User: The target is a universal stress protein from Acidithiobacillaceae.

Target sequence: MSYHKILVAVDFSGMAGTVLAHAGEEARLHQAELTLLHILDTQIMDLQLPEELLPSSLEMMQRLRSLAQERLDALQKSTVVPSHGVLLEKAGGIGRNICEYAAEGTHDLIVIGSQEQGAIGRLLLGSVASAVVHHAHCPVLVVKAPAAA

Starting minibinder: MSEEEKKEYTEAKKKATKLYNILEKKLKEMKKQIEELEDDDDADMDEYYDKVDFYNSTEGESKATKEVLEELEKTGKVPEDYEYAMMQGYIGN

Structure prediction before any mutation:
Amino acid sequence: MSYHKILVAVDFSGMAGTVLAHAGEEARLHQAELTLLHILDTQIMDLQLPEELLPSSLEMMQRLRSLAQERLDALQKSTVVPSHGVLLEKAGGIGRNICEYAAEGTHDLIVIGSQEQGAIGRLLLGSVASAVVHHAHCPVLVVKAPAAA
Amino acid sequence: MSEEEKKEYTEAKKKATKLYNILEKKLKEMKKQIEELEDDDDADMDEYYDKVDFYNSTEGESKATKEVLEELEKTGKVPEDYEYAMMQGYIGN
């Protein structure tokens, strides 16, 4: 089995570099296209924070978008294989939207990190990874954090 | 420290404190919702995934805000662009 179009879903956690390294190695080994995807969750606008505490909801989203793009570009520049970055804005459904993007783009491997144990909830893989495994139409490579010492 | 610097410090501390309290209240509310979903055998798993993900992002913003408060208290100085620093926590570090 050979992969041709690999999608790596990245966040900006400390695991991002490790997740990307695994995706990059798969892309190198298979001479596959590599896409870095980040989904910016627009639900922050639903917190209804007083305007005097933060910039307007529109300005806040513009700043978050700019920051997310900057961080995605930095991750992309850190890869040693050819790649391109995609930033999407979605109101929740992060894992489901990763899978929809992968299916629409005919990606044949999804690479994603898991969250560490101790996050809120009872999910072993974390919320995004769990949703991706639930909805994916192709193989999923889940990169796990090392066990806590 | 000048009167302008004291005014900026007081304003920054007030804003960060108020934001932190709002975020912690929202996190408490979301935690209850997550626990309710965990106890519901008929829960929509996508709703559960979304709520956990949103909780984690909001917690990131709360922690970044607390870090700004701690820096204010430790140094007595207003960090450059502290409002942006608090917001960065939503998308992670």

All structures and outcomes here are computed predictions, not measurements.

What does F54Y do in the binder's second helix?

Advisor: Predicted affinity is lower, so the starting design remains the baseline. F54 rests against the target's Q43 and L47. Tyrosine keeps that packing and adds a hydrogen bond to the backbone of Q43, so these contacts leave the decline unexplained.

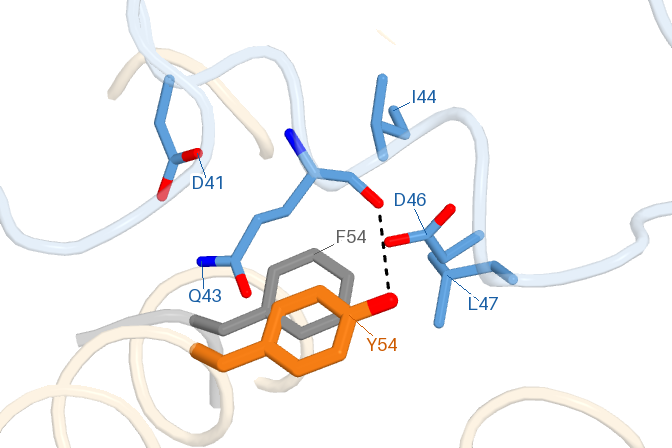
F54Y near the target's Q43 and L47, with the old side chain in gray, the new one in orange and target residues in blue. Only one of the repeated predictions is pictured each time, with dashes for its possible hydrogen bonds; the text goes by what most predictions agree on, which may be fewer bonds.

User: What about E38K and D39E in the first helix, with E61N in the second?

Advisor: The predicted effect is negative, and none is kept. E38 and D39 both form salt bridges with the target's R122, whereas neither replacement holds a steady contact. A lysine beside an arginine is plausibly unwelcome. N61 gains packing on the target's I44, but binder Y90 loses its hydrogen bonds to the target backbone. No single change can be assigned the blame.

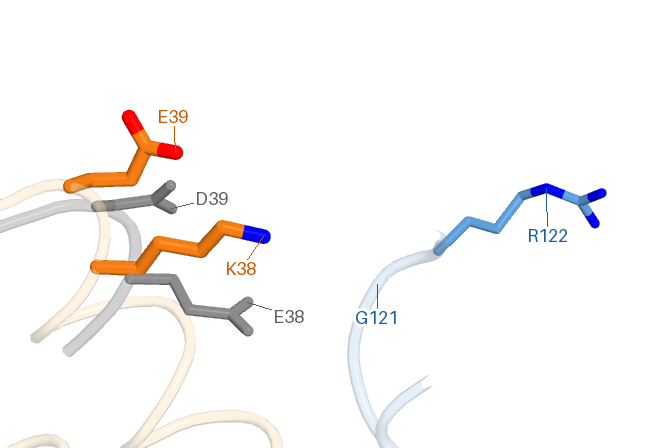
E38K and D39E, with the target's G121 and R122.

User: How does Y84F fare in the third helix?

Advisor: It gives higher predicted affinity and becomes the baseline. Y84 packs only against the target's R63, while F84 also reaches L64 and L67. Without its hydroxyl, the ring probably settles more easily among these leucines.

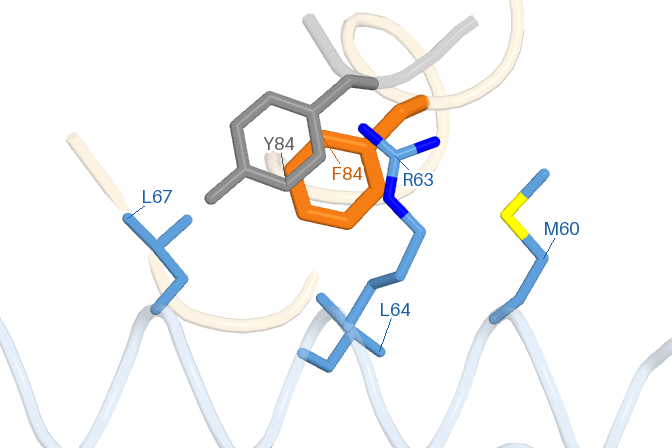
Y84F beside the target's R63, L64 and L67.

User: And I91L, at the end of that helix?

Advisor: Predicted affinity is essentially unchanged, so I91 stays. Both side chains lie against the target's L64, L67 and A68. They match in size and are both hydrophobic, which may be why this patch accepts either.

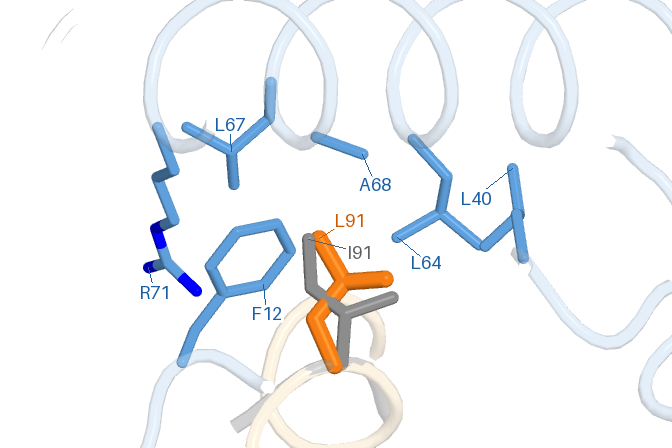
I91L among the target's L64, L67 and A68.

User: Suppose the binder takes L23Q in the first helix, D81N in the loop before the third, and F84L.

Advisor: The predicted effect is strongly negative, and the baseline stands. L23 only grazes the target's L47, and Q23 has no steady partner. Neutral N81 gives up the salt bridge with the target's R63, while L84 shifts its packing from L67 to M60. Binder K26 and D53 also lose hydrogen bonds. The lost charge pair and smaller side chain at 84 may both matter, but this candidate cannot separate them.

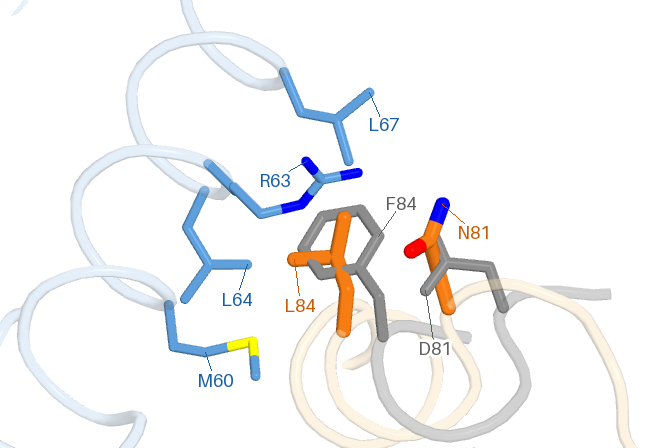
F84L and D81N near the target's M60, R63, L64 and L67.

User: What happens with E61F in the second helix?

Advisor: Predicted affinity is higher, and F61 joins the baseline. The glutamate hardly reaches the target's I44, L47 and L49. Phenylalanine packs against all of them and L54 too. The likely benefit is that a large nonpolar ring now covers a greasy surface that offers a charge nothing to pair with.

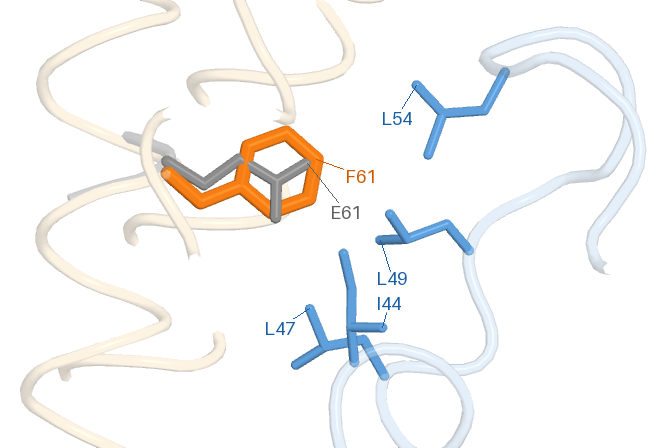
E61F with the target's I44, L47, L49 and L54.

User: Take D39E, D46S and E83W together, one in each helix.

Advisor: This candidate has lower predicted affinity and is set aside. S46 preserves the hydrogen bond to the target's H135, and W83 extends its packing from the target's P55 to L53 and L54. E39, however, again fails to keep the R122 salt bridge, and binder D53 loses its hydrogen bond to the target's S127. Those losses may outweigh the added packing, though D39E is not isolated here.

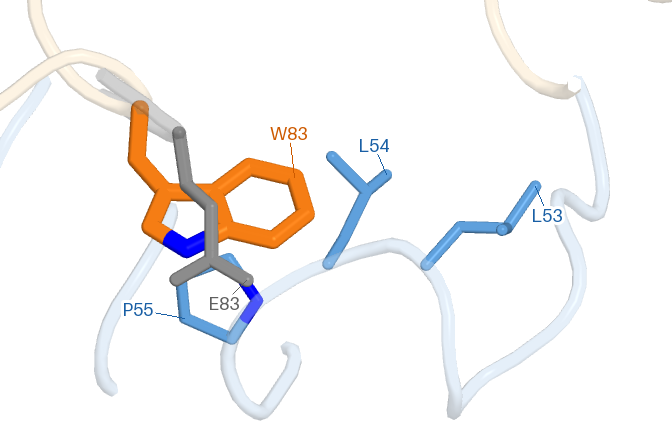
E83W beside the target's L53, L54 and P55.

User: What does I91L do now that the binder has F61?

Advisor: The predicted effect is again neutral, and I91 remains. In this baseline, isoleucine touches the target's F12 and L40 as well as L64, L67 and A68. Leucine lets go of F12 and L40, while binder Y90 regains a hydrogen bond to the target's D41 backbone. The differences may be minor or may cancel.

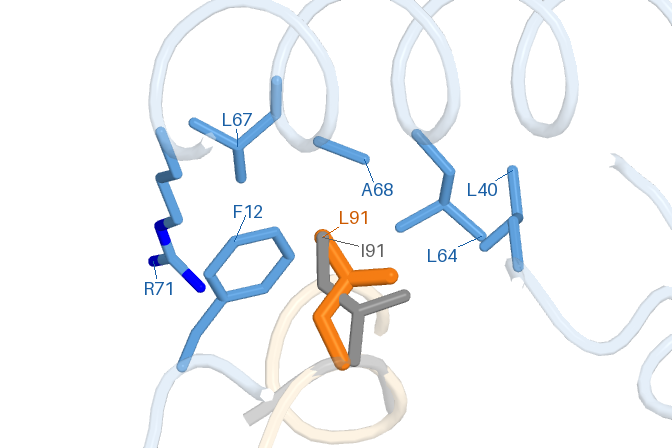
I91L with the target's F12, L40, L64, L67 and A68.

User: How about E83L alone, in the third helix?

Advisor: Predicted affinity barely moves, so the change is not adopted. E83 leans on the target's P55, whereas leucine merely brushes L53. Making this position hydrophobic seems to bury little extra surface.

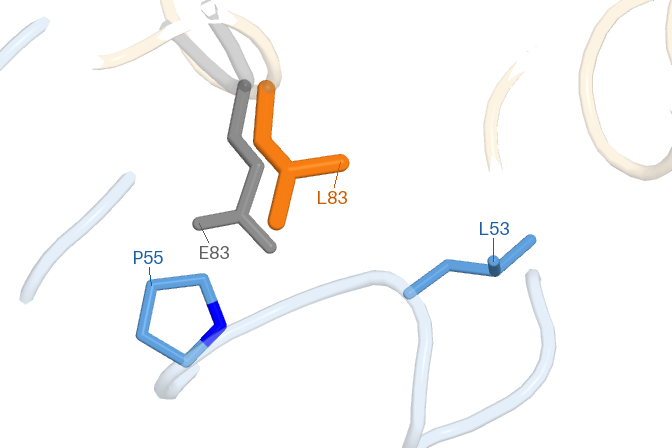
E83L near the target's L53 and P55.

User: And F54Y on the current baseline?

Advisor: This time the predicted effect is neutral, and F54 stays. Tyrosine again hydrogen-bonds to the target's Q43 backbone and packs on Q43 and L47, though it loses touch with the target's D46. In neither background does the hydroxyl help, perhaps because its new bond only repays the cost of leaving water.

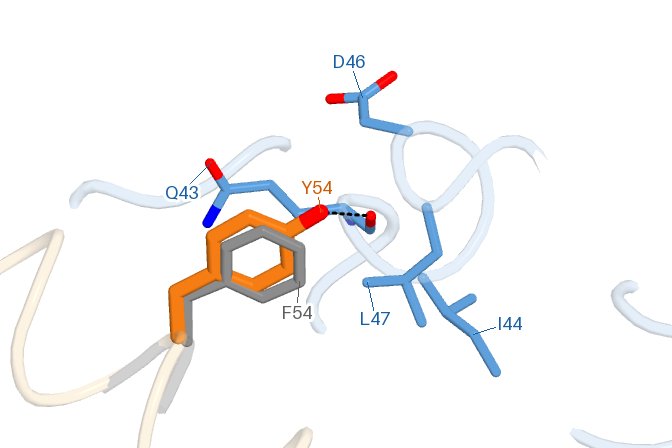
F54Y with the target's Q43, D46 and L47.

User: What comes of combining F54N, D81M and I91F?

Advisor: Predicted affinity is far lower, and all are discarded. Small, polar N54 loses the ring's packing on the target's Q43, D46 and L47. M81 touches the target's R63 but cannot form a salt bridge. F91 has no steady contact with the hydrophobic patch that isoleucine fills, and nearby binder Q88 loses its hold on the target's L67 and R71. The ring may be too bulky there, but any of these changes could contribute.

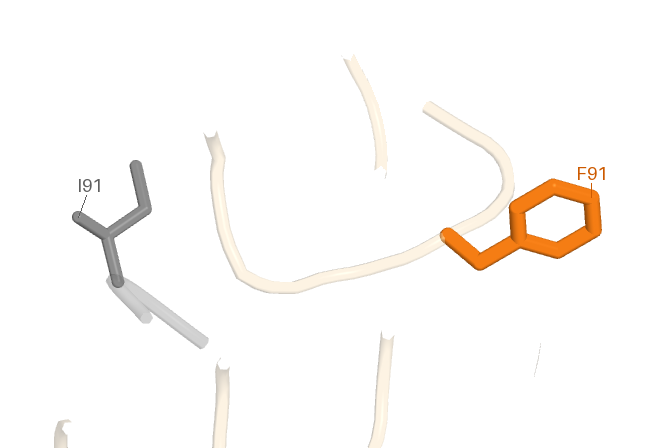
I91F, with the old binder laid onto the new pose and no target residue close enough to be drawn.

User: What about K14R, D53N and M87I, one per helix?

Advisor: The predicted effect is positive, making this candidate the baseline. K14 has no steady partner, but R14 forms a salt bridge with the target's E52. N53 packs on the target's V128 instead of I94 and still hydrogen-bonds to S127, now through its own backbone. It also removes a negative charge that sits near the target's D41 in some models. I87 keeps methionine's contacts with the target's M60 and L64 and adds L54. Each is a plausible help, but the credit belongs to the set.

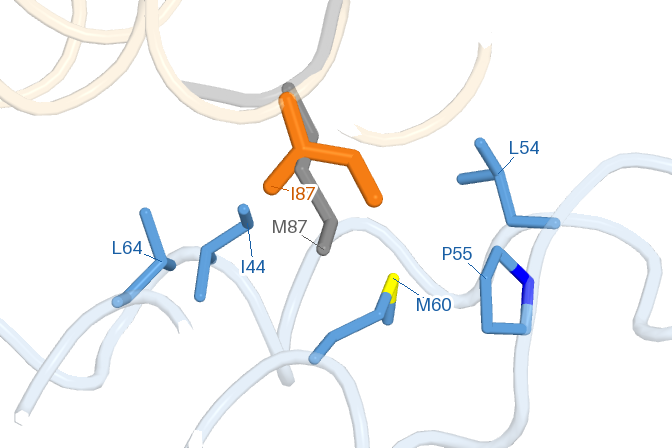
M87I among the target's L54, M60 and L64.

User: How does M45L fare in the second helix?

Advisor: Predicted affinity stays about level, so M45 is retained. Leucine packs against the target's H134, which methionine only skims. That contact apparently adds too little to matter.

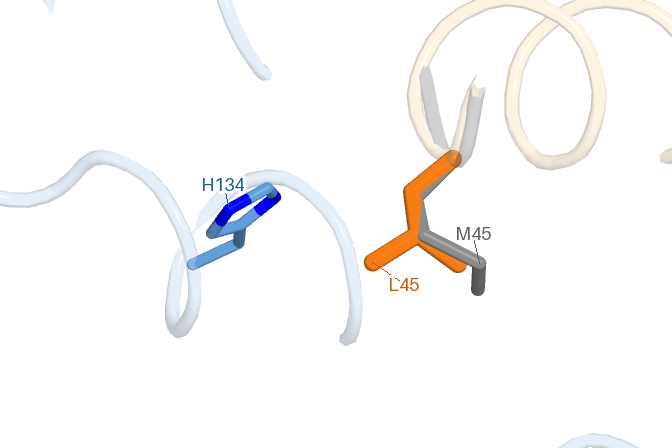
M45L next to the target's H134.

User: And Y49F, a turn further along?

Advisor: The predicted effect is negligible, and the baseline keeps Y49. Phenylalanine preserves the packing on the target's L123, S130, A131 and H134 but loses the hydrogen bond to H134. This suggests the hydroxyl is dispensable as long as the ring remains.

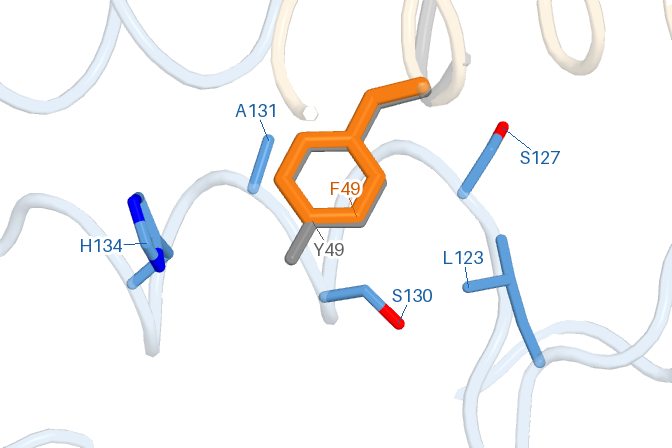
Y49F with the target's L123, S130, A131 and H134.

User: What does E83I do in the third helix?

Advisor: It leaves predicted affinity much the same and is not carried forward. Isoleucine adds the target's L54 to the existing P55 contact. As with leucine, a hydrophobic side chain brings no advantage here, perhaps because the position lies at the edge of the interface.

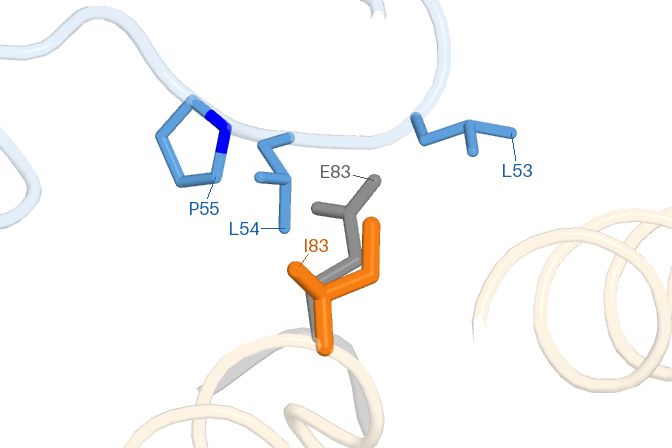
E83I beside the target's L53, L54 and P55.

User: Which design is best overall?

Advisor: The one carrying K14R, D53N, E61F, Y84F and M87I. Its predicted affinity is far higher than that of the starting design, and its interface is modelled with confidence.

Final sequence: MSEEEKKEYTEAKRKATKLYNILEKKLKEMKKQIEELEDDDDADMDEYYDKVNFYNSTEGFSKATKEVLEELEKTGKVPEDYEFAMIQGYIGN

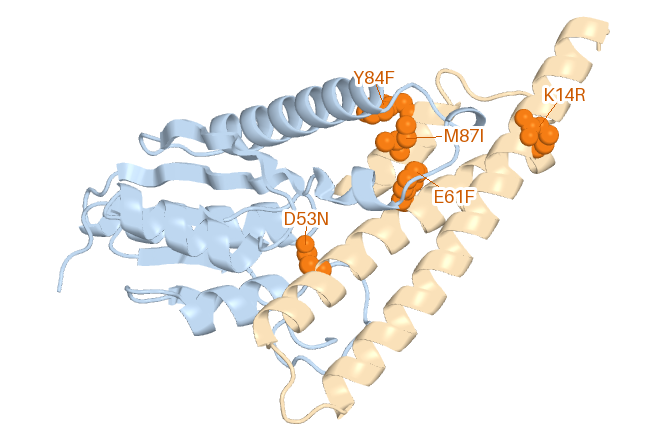
The final complex, with the target in pale blue, the binder in pale orange and side chains that differ from the start as orange spheres.

User: What does this target want from a binder?

Advisor: The predictions favor nonpolar side chains over its hydrophobic patches. The clearest cases are binder F61 against the target's I44, L47 and L49, and binder F84 against R63, L64 and L67. Isoleucine or leucine suits binder position 91, and aromatic rings at 49 and 54 cover the surfaces around the target's H134 and L47 without needing a hydroxyl.

Around that packing, the favored design pairs charges: binder E38 and D39 with the target's R122, D81 with R63, and R14 and K18 with E52. The support for R14, neutral N53 and branched I87 applies only to them as a group.

The predictions argue against tyrosine at binder position 84 and glutamate at 61. More tentatively, since these changes come in combinations, they disfavor breaking the arginine salt bridges, shrinking the rings at 54 and 84, or putting a ring at 91. Extra hydrophobic contact at binder positions 45 and 83 brings no predicted gain.